# Side-chain swaps in a minibinder for a NusA-like factor

A protein surface that mixes oily, polar and charged groups poses a chemical problem: a binder must cover the oily parts while repaying every polar group it strips of water. The surface here, built from helices, strands and loops, belongs to a NusA-like transcription termination signal-binding factor from the DPANN group, and the sequence may represent just one domain.

Target sequence: MTTLKYDLEVLGYMNYFKRVTKLNPKDCFTAGESIVFFAPEGKAGLAIGKNGQNVALLQDKLKKNIKVMEFGDDAEKLIANYVFPLKPASISISERSGKRIIEIKFNYPRERRSLLANTQTKLKQLKTIVNRYHPEIADLRVLQ

Starting minibinder, 63 residues: MKEIAFKTDEDMTEKELEKEVDIIMEAINKQFPELPPYTEEDIADNREIIRDYIIKHYGRVIN

Computed backbone of the complex, before any changes:
Amino acid sequence: MTTLKYDLEVLGYMNYFKRVTKLNPKDCFTAGESIVFFAPEGKAGLAIGKNGQNVALLQDKLKKNIKVMEFGDDAEKLIANYVFPLKPASISISERSGKRIIEIKFNYPRERRSLLANTQTKLKQLKTIVNRYHPEIADLRVLQ
Amino acid sequence: MKEIAFKTDEDMTEKELEKEVDIIMEAINKQFPELPPYTEEDIADNREIIRDYIIKHYGRVIN
Repeated sequence: MTTLKYDLEVLGYMNYFKRVTKLNPKDCFTAGESIVFFAPEGKAGLAIGKNGQNVALLQDKLKKNIKVMEFGDDAEKLIANYVFPLKPASISISERSGKRIIEIKFNYPRERRSLLANTQTKLKQLKTIVNRYHPEIADLRVLQ
Repeated sequence: MKEIAFKTDEDMTEKELEKEVDIIMEAINKQFPELPPYTEEDIADNREIIRDYIIKHYGRVIN
């Protein structure tokens, strides 16, 4: 016998997102004390709302930090969408011993520090997101 | 983790799908009270999200 399980919390978050933003989320999951919502392509700004009002309402009602980003078809686009408005100088894939590794480089030290701040909370979240959609990527590294 | 489970070893009829949507919708309403009143459009949108989630995950094995 096969059992399908629903994450009731995620379904509630997706419904709440729709009510607040009027947009259908592409996906939603929790990562620690944060909820990640994937807005339709080109619609993250609409989802965030004027002056971030939609994100602020979601955060207030759901009592979690809210990340809204656009979905990306490949790992490079997904990473670029996550770090927006930071703009990486490069995002490259290399292979080592049959394992694929992504290396991210920024033009400015402050951008690198921004991604690595707070005990690498953002980088850890990004790794979780990439692993969810691209499990073949073994690691993400941020170059100096 | 809050989960609802049902059997997936049979094809799901449209009536069974709508019953599952009803059950999930009721559970969500209990967990997330005190939003502004739902319009008929809001209710339909929420049901569609739930329906699409079930269909997307239908046939996946969780053991």

All structures and binding effects described here come from computation, not from experiment. Every swap is in the binder, and each variant is built on and compared with the best design so far. At first that is the starting design, which cannot be placed reliably on the target.

## 1. Position 53

What is the expected effect of p.Tyr53Leu on binding?

It is expected to diminish binding, and the starting design stays. The swap replaces an aromatic ring and its hydroxyl with a smaller, branched hydrocarbon in the binder's second helix. Neither design docks convincingly, so contacts cannot explain the decline.

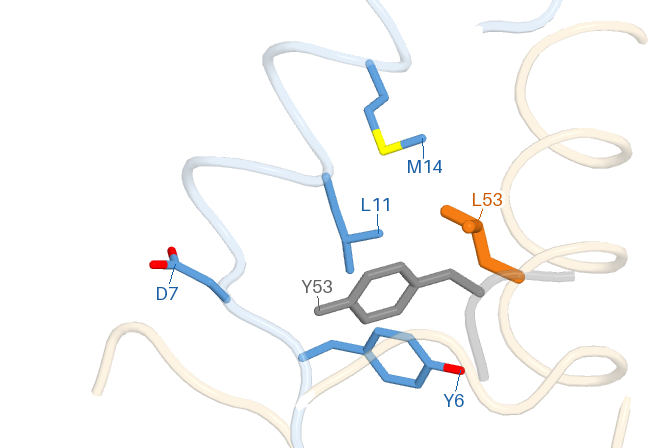
The p.Tyr53Leu swap, with the old side chain in gray, the new one in orange, and target Tyr6, Asp7, Leu11 and Met14 in blue. Each close-up shows one of several predicted models, with close polar atoms joined by dashes; the description keeps to bonds found in a majority of the models.

## 2. Positions 35 and 36

What happens to binding in the p.Leu35Ala, p.Pro36Lys variant?

It likely stays about the same, and neither swap is kept. Alanine shortens a loop side chain, while lysine replaces a rigid proline with a flexible, positive residue. The binder's placement remains uncertain, so this says little about what the target prefers.

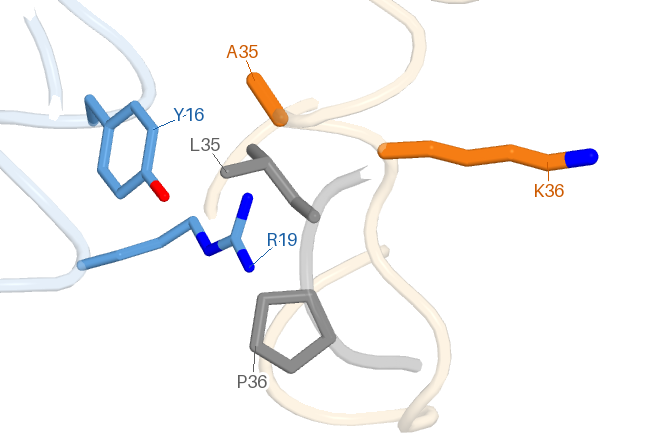
The p.Leu35Ala and p.Pro36Lys swaps with target Tyr16 and Arg19, the old binder overlaid on the new pose.

## 3. Positions 38 and 61

Does p.Tyr38Glu with p.Val61Ile favour or disfavour binding?

The pair is predicted to do neither, and is dropped. Both positions lie in binder loops: one trades a ring for a negative charge, and the other gains a carbon. No dependable binding arrangement appears before or after.

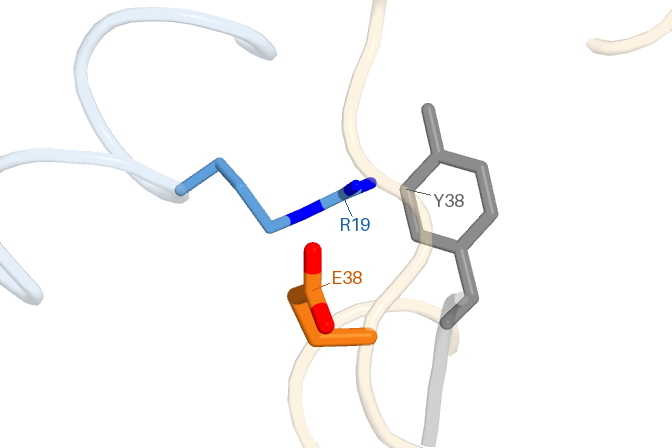
The p.Tyr38Glu swap with target Arg19.

## 4. Positions 53 and 62

What effect should p.Tyr53Phe with p.Ile62Thr have on binding?

They are expected to have little effect, so the starting design stands. Phenylalanine keeps the ring in the second helix but lacks the hydroxyl, and threonine makes the binder's tail more polar. Beside the leucine of variant 1, this hints that a ring suits position 53, although the accompanying swap and the unresolved docking make that a weak inference.

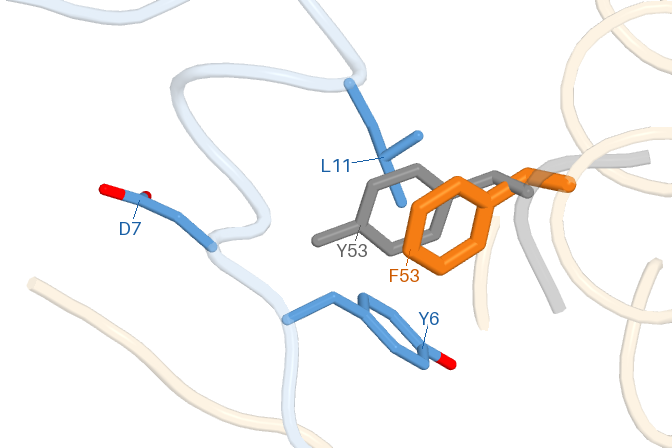
The p.Tyr53Phe swap with target Tyr6, Asp7 and Leu11.

## 5. Positions 8 and 50

How does binding change with p.Thr8Val and p.Ile50Lys?

It likely goes down, and the variant is set aside. Valine replaces a hydroxyl with a methyl group in the binder's strand, while lysine puts a charge at a hydrophobic position in the second helix. There are no trustworthy contacts to compare, and neither swap can be singled out.

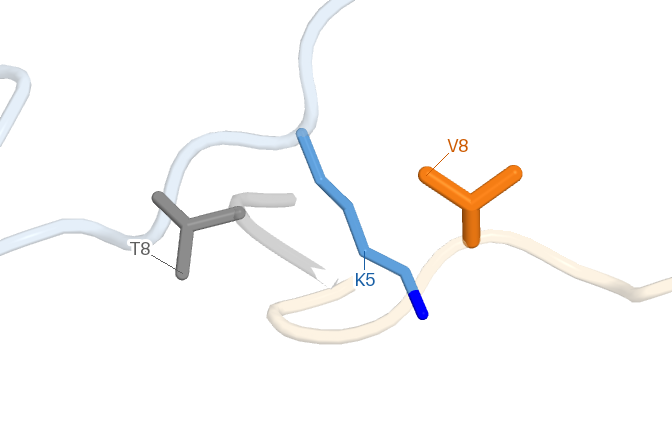
The p.Thr8Val swap with target Lys5, the old binder overlaid on the new pose.

## 6. Positions 24 and 27

Comment on whether p.Ile24Glu with p.Ala27Lys favours or disfavours binding.

The pair is predicted to disfavour binding and is discarded. Both swaps put charges in place of nonpolar side chains in the binder's first helix. Charges are costly to bury, whether in a fold or an interface, but the docking is too uncertain to show that this is the cause.

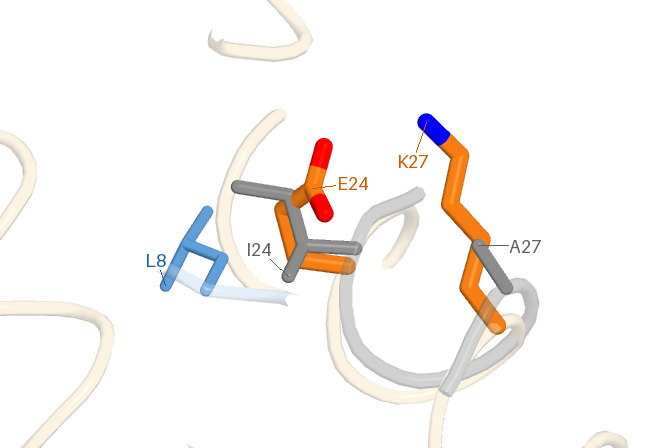
The p.Ile24Glu and p.Ala27Lys swaps with target Leu8, the old binder overlaid on the new pose.

## 7. Positions 35 and 50

What is the expected effect of p.Leu35Gly with p.Ile50Gln?

They are expected to diminish binding, leaving the starting design in place. Glycine removes a loop side chain, and glutamine makes a position in the second helix polar. Again no reliable complex emerges. This variant and variant 5 both give up Ile50, which may help hold the binder's fold together, but neither changes it alone.

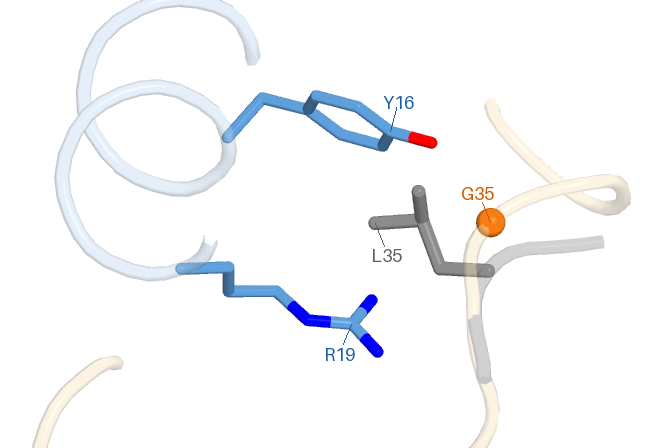
The p.Leu35Gly swap with target Tyr16 and Arg19.

## 8. Positions 35 and 57

What happens to binding in the p.Leu35Phe, p.His57Lys variant?

It likely goes up, and this becomes the best design so far. The binder now settles into a credible position. Its loop residue Phe35 rests against Tyr16, Arg19 and Lys61 on the target's helices, and its backbone hydrogen-bonds to Arg19. Binder Lys57, in the second helix, only grazes target Lys5.

A broad, flat ring suits a patch made of tyrosine and the hydrocarbon stems of long basic residues. The contacts therefore suggest Phe35 as the main contributor, though the swaps arrive together.

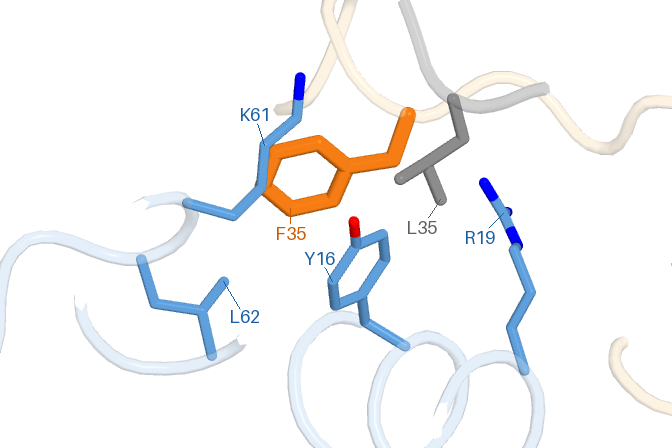
The p.Leu35Phe swap with target Tyr16, Arg19, Lys61 and Leu62.

## 9. Position 8

Does p.Thr8Val on its own favour or disfavour binding?

It is predicted to favour binding strongly, and is carried forward. Threonine and valine make the same contacts here, a backbone hydrogen bond with target Thr2 and packing against target Leu4. The gains lie elsewhere: binder Ile4 now pairs its backbone with target Tyr6 and leans against that residue, and binder Tyr53 reaches target Met14.

Valine is well suited to strands and offers Leu4 a wholly nonpolar neighbour, so it may steady the pairing between binder and target strands. The same swap is part of variant 5, where a different background or the accompanying Lys50 may mask its benefit.

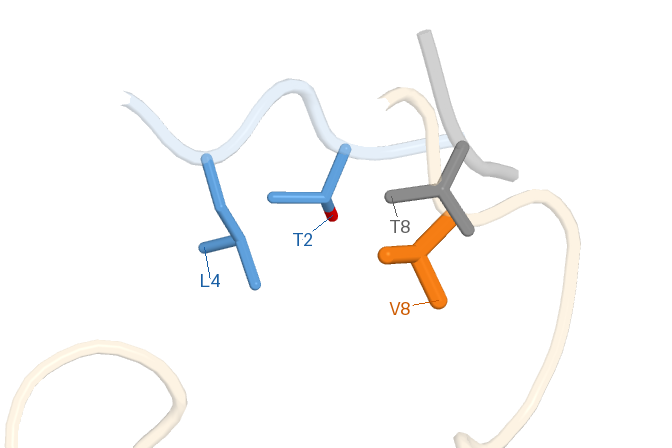
The p.Thr8Val swap with target Thr2 and Leu4.

## 10. Positions 38 and 42

What effect should p.Tyr38Trp with p.Asp42Glu have on binding?

They are expected to enhance binding, and both join the best design so far. Beforehand, binder Tyr38 only brushes target Arg19, and binder Asp42 only brushes target Arg19 and Lys22. Now Trp38, in the loop, lies against target Asn15, Tyr16 and Arg19, while Glu42, in the second helix, meets Arg19 and forms a salt bridge with it.

The larger ring and the longer acid both plausibly supply missing reach, and their shares cannot be separated. Binder Phe35 also gains target Gly12 and Leu62, and the backbone of binder Pro37 hydrogen-bonds to Arg19, though binder Lys57 loses contact with target Tyr6.

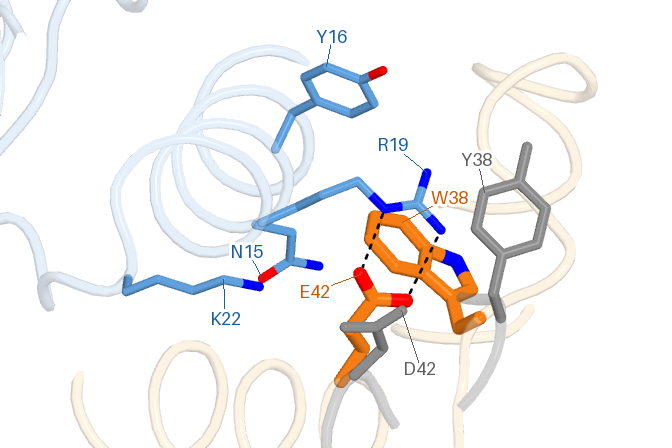
The p.Tyr38Trp and p.Asp42Glu swaps with target Asn15, Tyr16, Arg19 and Lys22.

## 11. Positions 7 and 24

How does binding change with p.Lys7Thr and p.Ile24Val?

It likely goes up, and both swaps are kept. In the binder's strand, Thr7 retains lysine's contact with target Met1 and adds a hydrogen bond to target Thr3. In the first helix, Val24 sits against target Tyr6, as isoleucine does. Elsewhere, binder Phe35 picks up target Lys61, and binder Tyr53 hydrogen-bonds to the backbone of target Asp7.

Threonine favours strands and holds a hydroxyl close to the backbone, which may explain the gain, but the valine could contribute too.

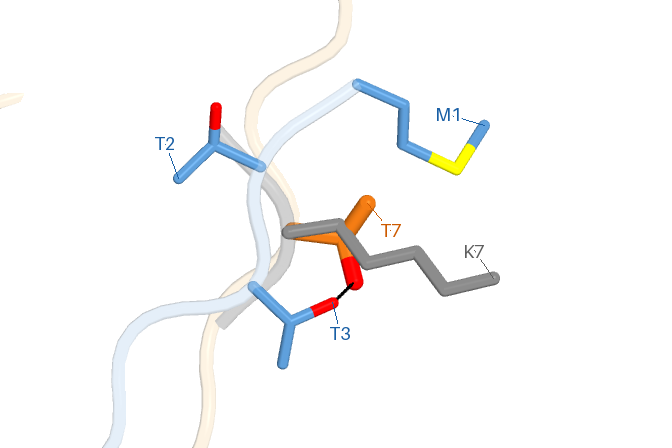
The p.Lys7Thr swap with target Met1, Thr2 and Thr3.

## 12. Position 32

Comment on whether p.Phe32Leu favours or disfavours binding.

It is predicted to disfavour binding, so Phe32 stays. From a binder loop, the ring covers Glu9, Gly12 and Tyr13 on a target helix, whereas leucine reaches only Gly12. Binder Tyr53 also loses its hydrogen bond to target Asp7. New contacts from binder Ile28 to target Leu8, and from binder Lys56 to the backbone of target Lys26, apparently do not compensate.

Glycine leaves an open patch on a helix, and a flat ring probably spans it better than leucine can.

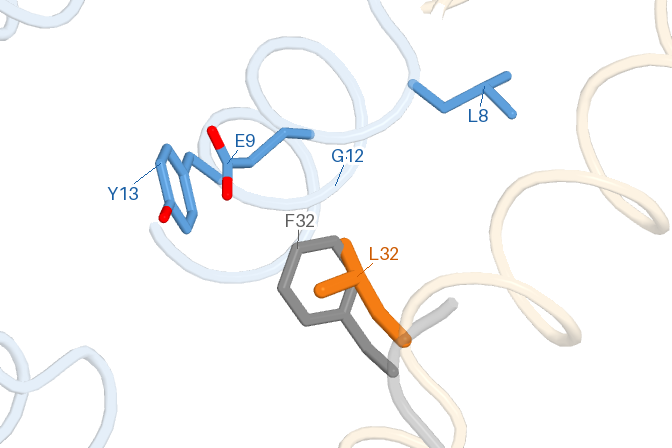
The p.Phe32Leu swap with target Leu8, Glu9, Gly12 and Tyr13.

## 13. Positions 6 and 35

What is the expected effect of p.Phe6Asn with p.Phe35Ile?

They are expected to diminish binding greatly, and neither is kept. In the binder's strand, Asn6 preserves the backbone pairing with target Leu4 but loses the ring's contact with target Tyr6. In the loop, Ile35 merely skims target Arg19, giving up phenylalanine's backbone hydrogen bond to it and its contacts with target Gly12, Tyr16, Lys61 and Leu62.

Binder Glu20 gains target Leu4, while the Tyr53 bond to target Asp7 disappears. Aromatic packing is lost in separate places, so either swap or both could be responsible.

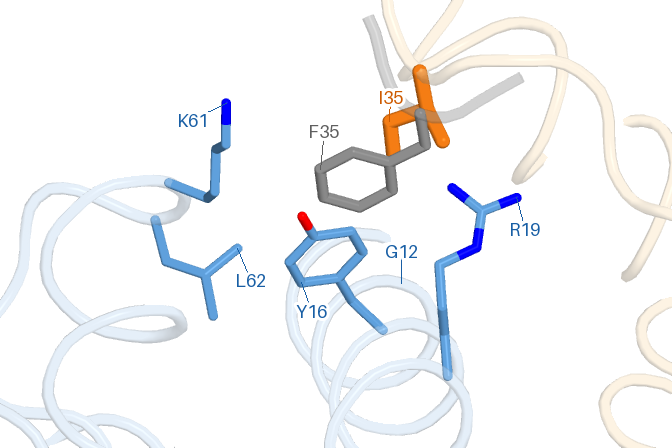
The p.Phe35Ile swap with target Gly12, Tyr16, Arg19, Lys61 and Leu62.

## 14. Positions 8 and 35

What happens to binding in the p.Val8Ile, p.Phe35Ile variant?

It likely falls steeply, and the best design so far is unchanged. Binder Ile8 keeps the strand's backbone bond to target Thr2 and adds contact with target Leu4, but Ile35 retains only target Tyr16. The backbone of binder Pro36 now bonds to target Arg19 instead. The binder's Ile28 and Lys56 gain the contacts seen in variant 12, and Tyr53 again loses its bond.

Both variants containing Ile35 fare much worse, suggesting that hydrophobicity cannot substitute for the ring's shape, although neither isolates that swap.

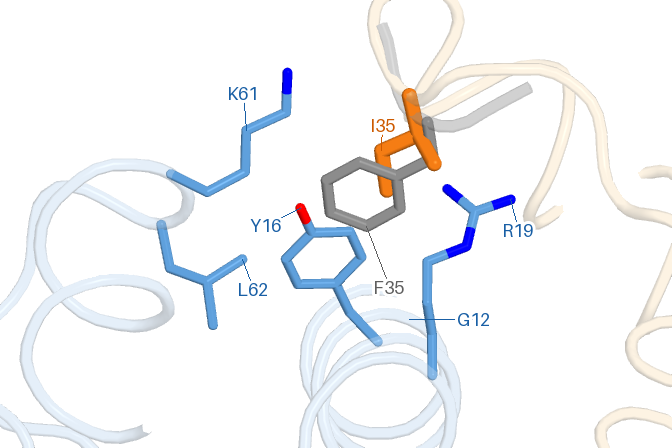
The p.Phe35Ile swap of this variant with target Gly12, Tyr16, Arg19, Lys61 and Leu62.

## 15. Position 42

Does p.Glu42Arg favour or disfavour binding?

It is predicted to disfavour binding strongly, so Glu42 remains. Glutamate in the second helix lies against target Arg19 and pairs with its charge. With arginine there, the binder can no longer be placed reliably at all. The likely reason is that like charges replace a salt bridge, beside a target residue that also engages the binder's loop.

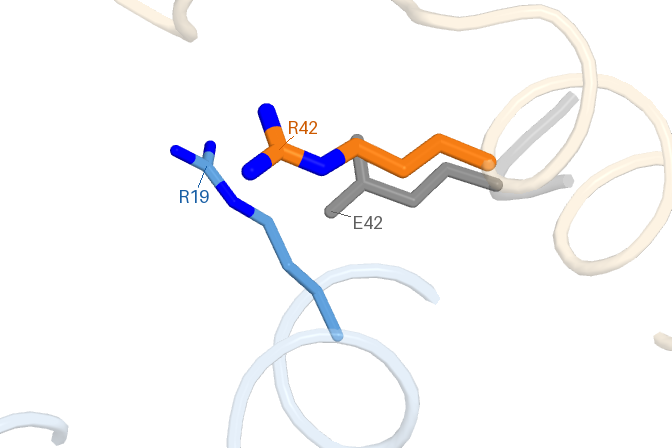
The p.Glu42Arg swap with target Arg19.

## 16. Positions 3 and 49

What effect should p.Glu3Val with p.Ile49Arg have on binding?

They are expected to diminish binding sharply, and both are dropped. In the binder's strand, Val3 touches target Lys5 as glutamate does, but without the complementary charge. In the second helix, Arg49 keeps isoleucine's contact with target Met14, loses target Lys18, and hydrogen-bonds to target Asn15 and Asn24. Binder Asp45 gains a salt bridge with Lys18.

Meanwhile, binder Phe35 loses target Gly12, Lys61 and its backbone bond to Arg19. The new polar contacts may come at the price of unseating the loop, though neither swap can be blamed alone.

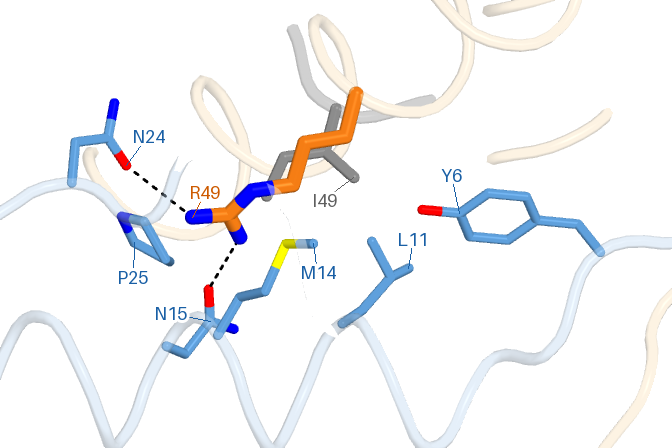
The p.Ile49Arg swap with target Tyr6, Leu11, Met14, Asn15, Asn24 and Pro25, the old binder overlaid on the new pose.

## 17. Position 35

How does binding change with p.Phe35Glu?

It likely drops a long way, and Phe35 is retained. Binder Glu35 still touches target Tyr16 and forms a salt bridge with target Lys61, but loses target Gly12, Leu62 and the backbone bond to Arg19. Binder Phe32 also slips off target Glu9 and Tyr13, and Tyr53 loses its bond to target Asp7. Binder Ile28 reaching Gly12 and Pro36 bonding to Arg19 appear to be little recompense.

This lone swap supports the importance of Phe35: despite the nearby positive charges, the patch seems to need a ring more than an acid.

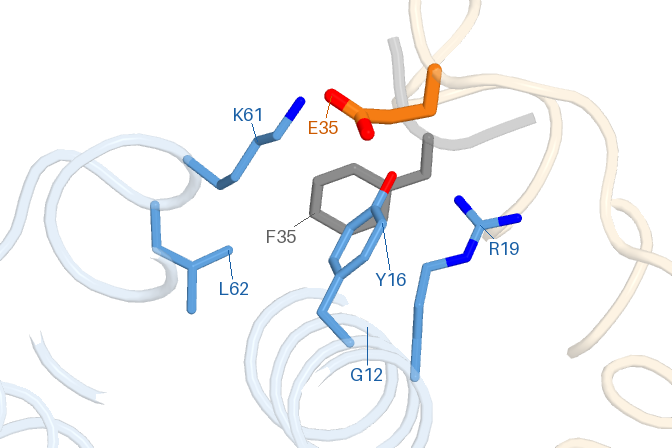
The p.Phe35Glu swap with target Gly12, Tyr16, Arg19, Lys61 and Leu62.

## The resulting design

The best design overall is variant 11, which carries p.Lys7Thr, p.Thr8Val, p.Ile24Val, p.Leu35Phe, p.Tyr38Trp, p.Asp42Glu and p.His57Lys. It is predicted to bind far better than the starting design, with a confidently modelled interface.

Final sequence: MKEIAFTVDEDMTEKELEKEVDIVMEAINKQFPEFPPWTEEEIADNREIIRDYIIKKYGRVIN

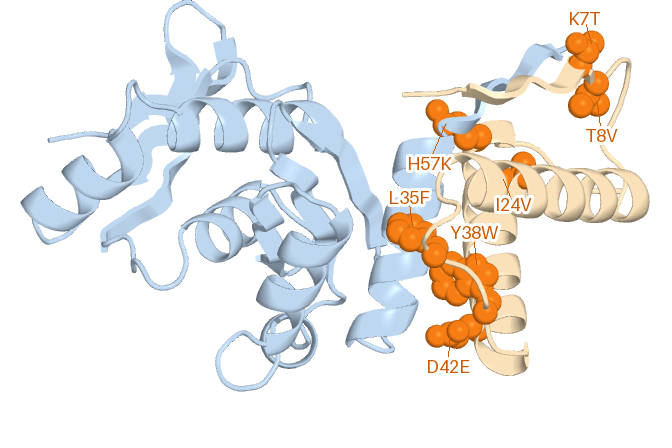
The whole final complex, with the target in pale blue, the binder in pale orange, and side chains that differ from the start as orange spheres.

## What this target wants from a binder

The predictions favour a binder strand that pairs with the target's N-terminal segment through the backbones of binder residues 2, 4, 6, 8 and 9. Valine is favoured over threonine at position 8, and threonine at 7 offers a hydrogen bond to target Thr3. Binder Ile4, Phe6, Val24, Tyr53 and Ile54 gather around target Tyr6, suggesting that this area wants nonpolar and aromatic cover.

On the target's helices, the predictions favour aromatic rings: binder Phe32 over Gly12 and Tyr13, and binder Phe35 among Gly12, Tyr16, Lys61 and Leu62. Target Arg19 appears best served by an acid at position 42, loop backbone hydrogen bonds, and a large ring at 38, though Trp38 is only tested alongside Glu42.

The clearest things to avoid are a positive charge at 42, an acid at 35 and leucine at 32. Paired swaps also caution against isoleucine at 35 and against polar or charged replacements at 6, 24, 27, 49 and 50. In these models, a new salt bridge or hydrogen bond does not make up for unseating the aromatic loop.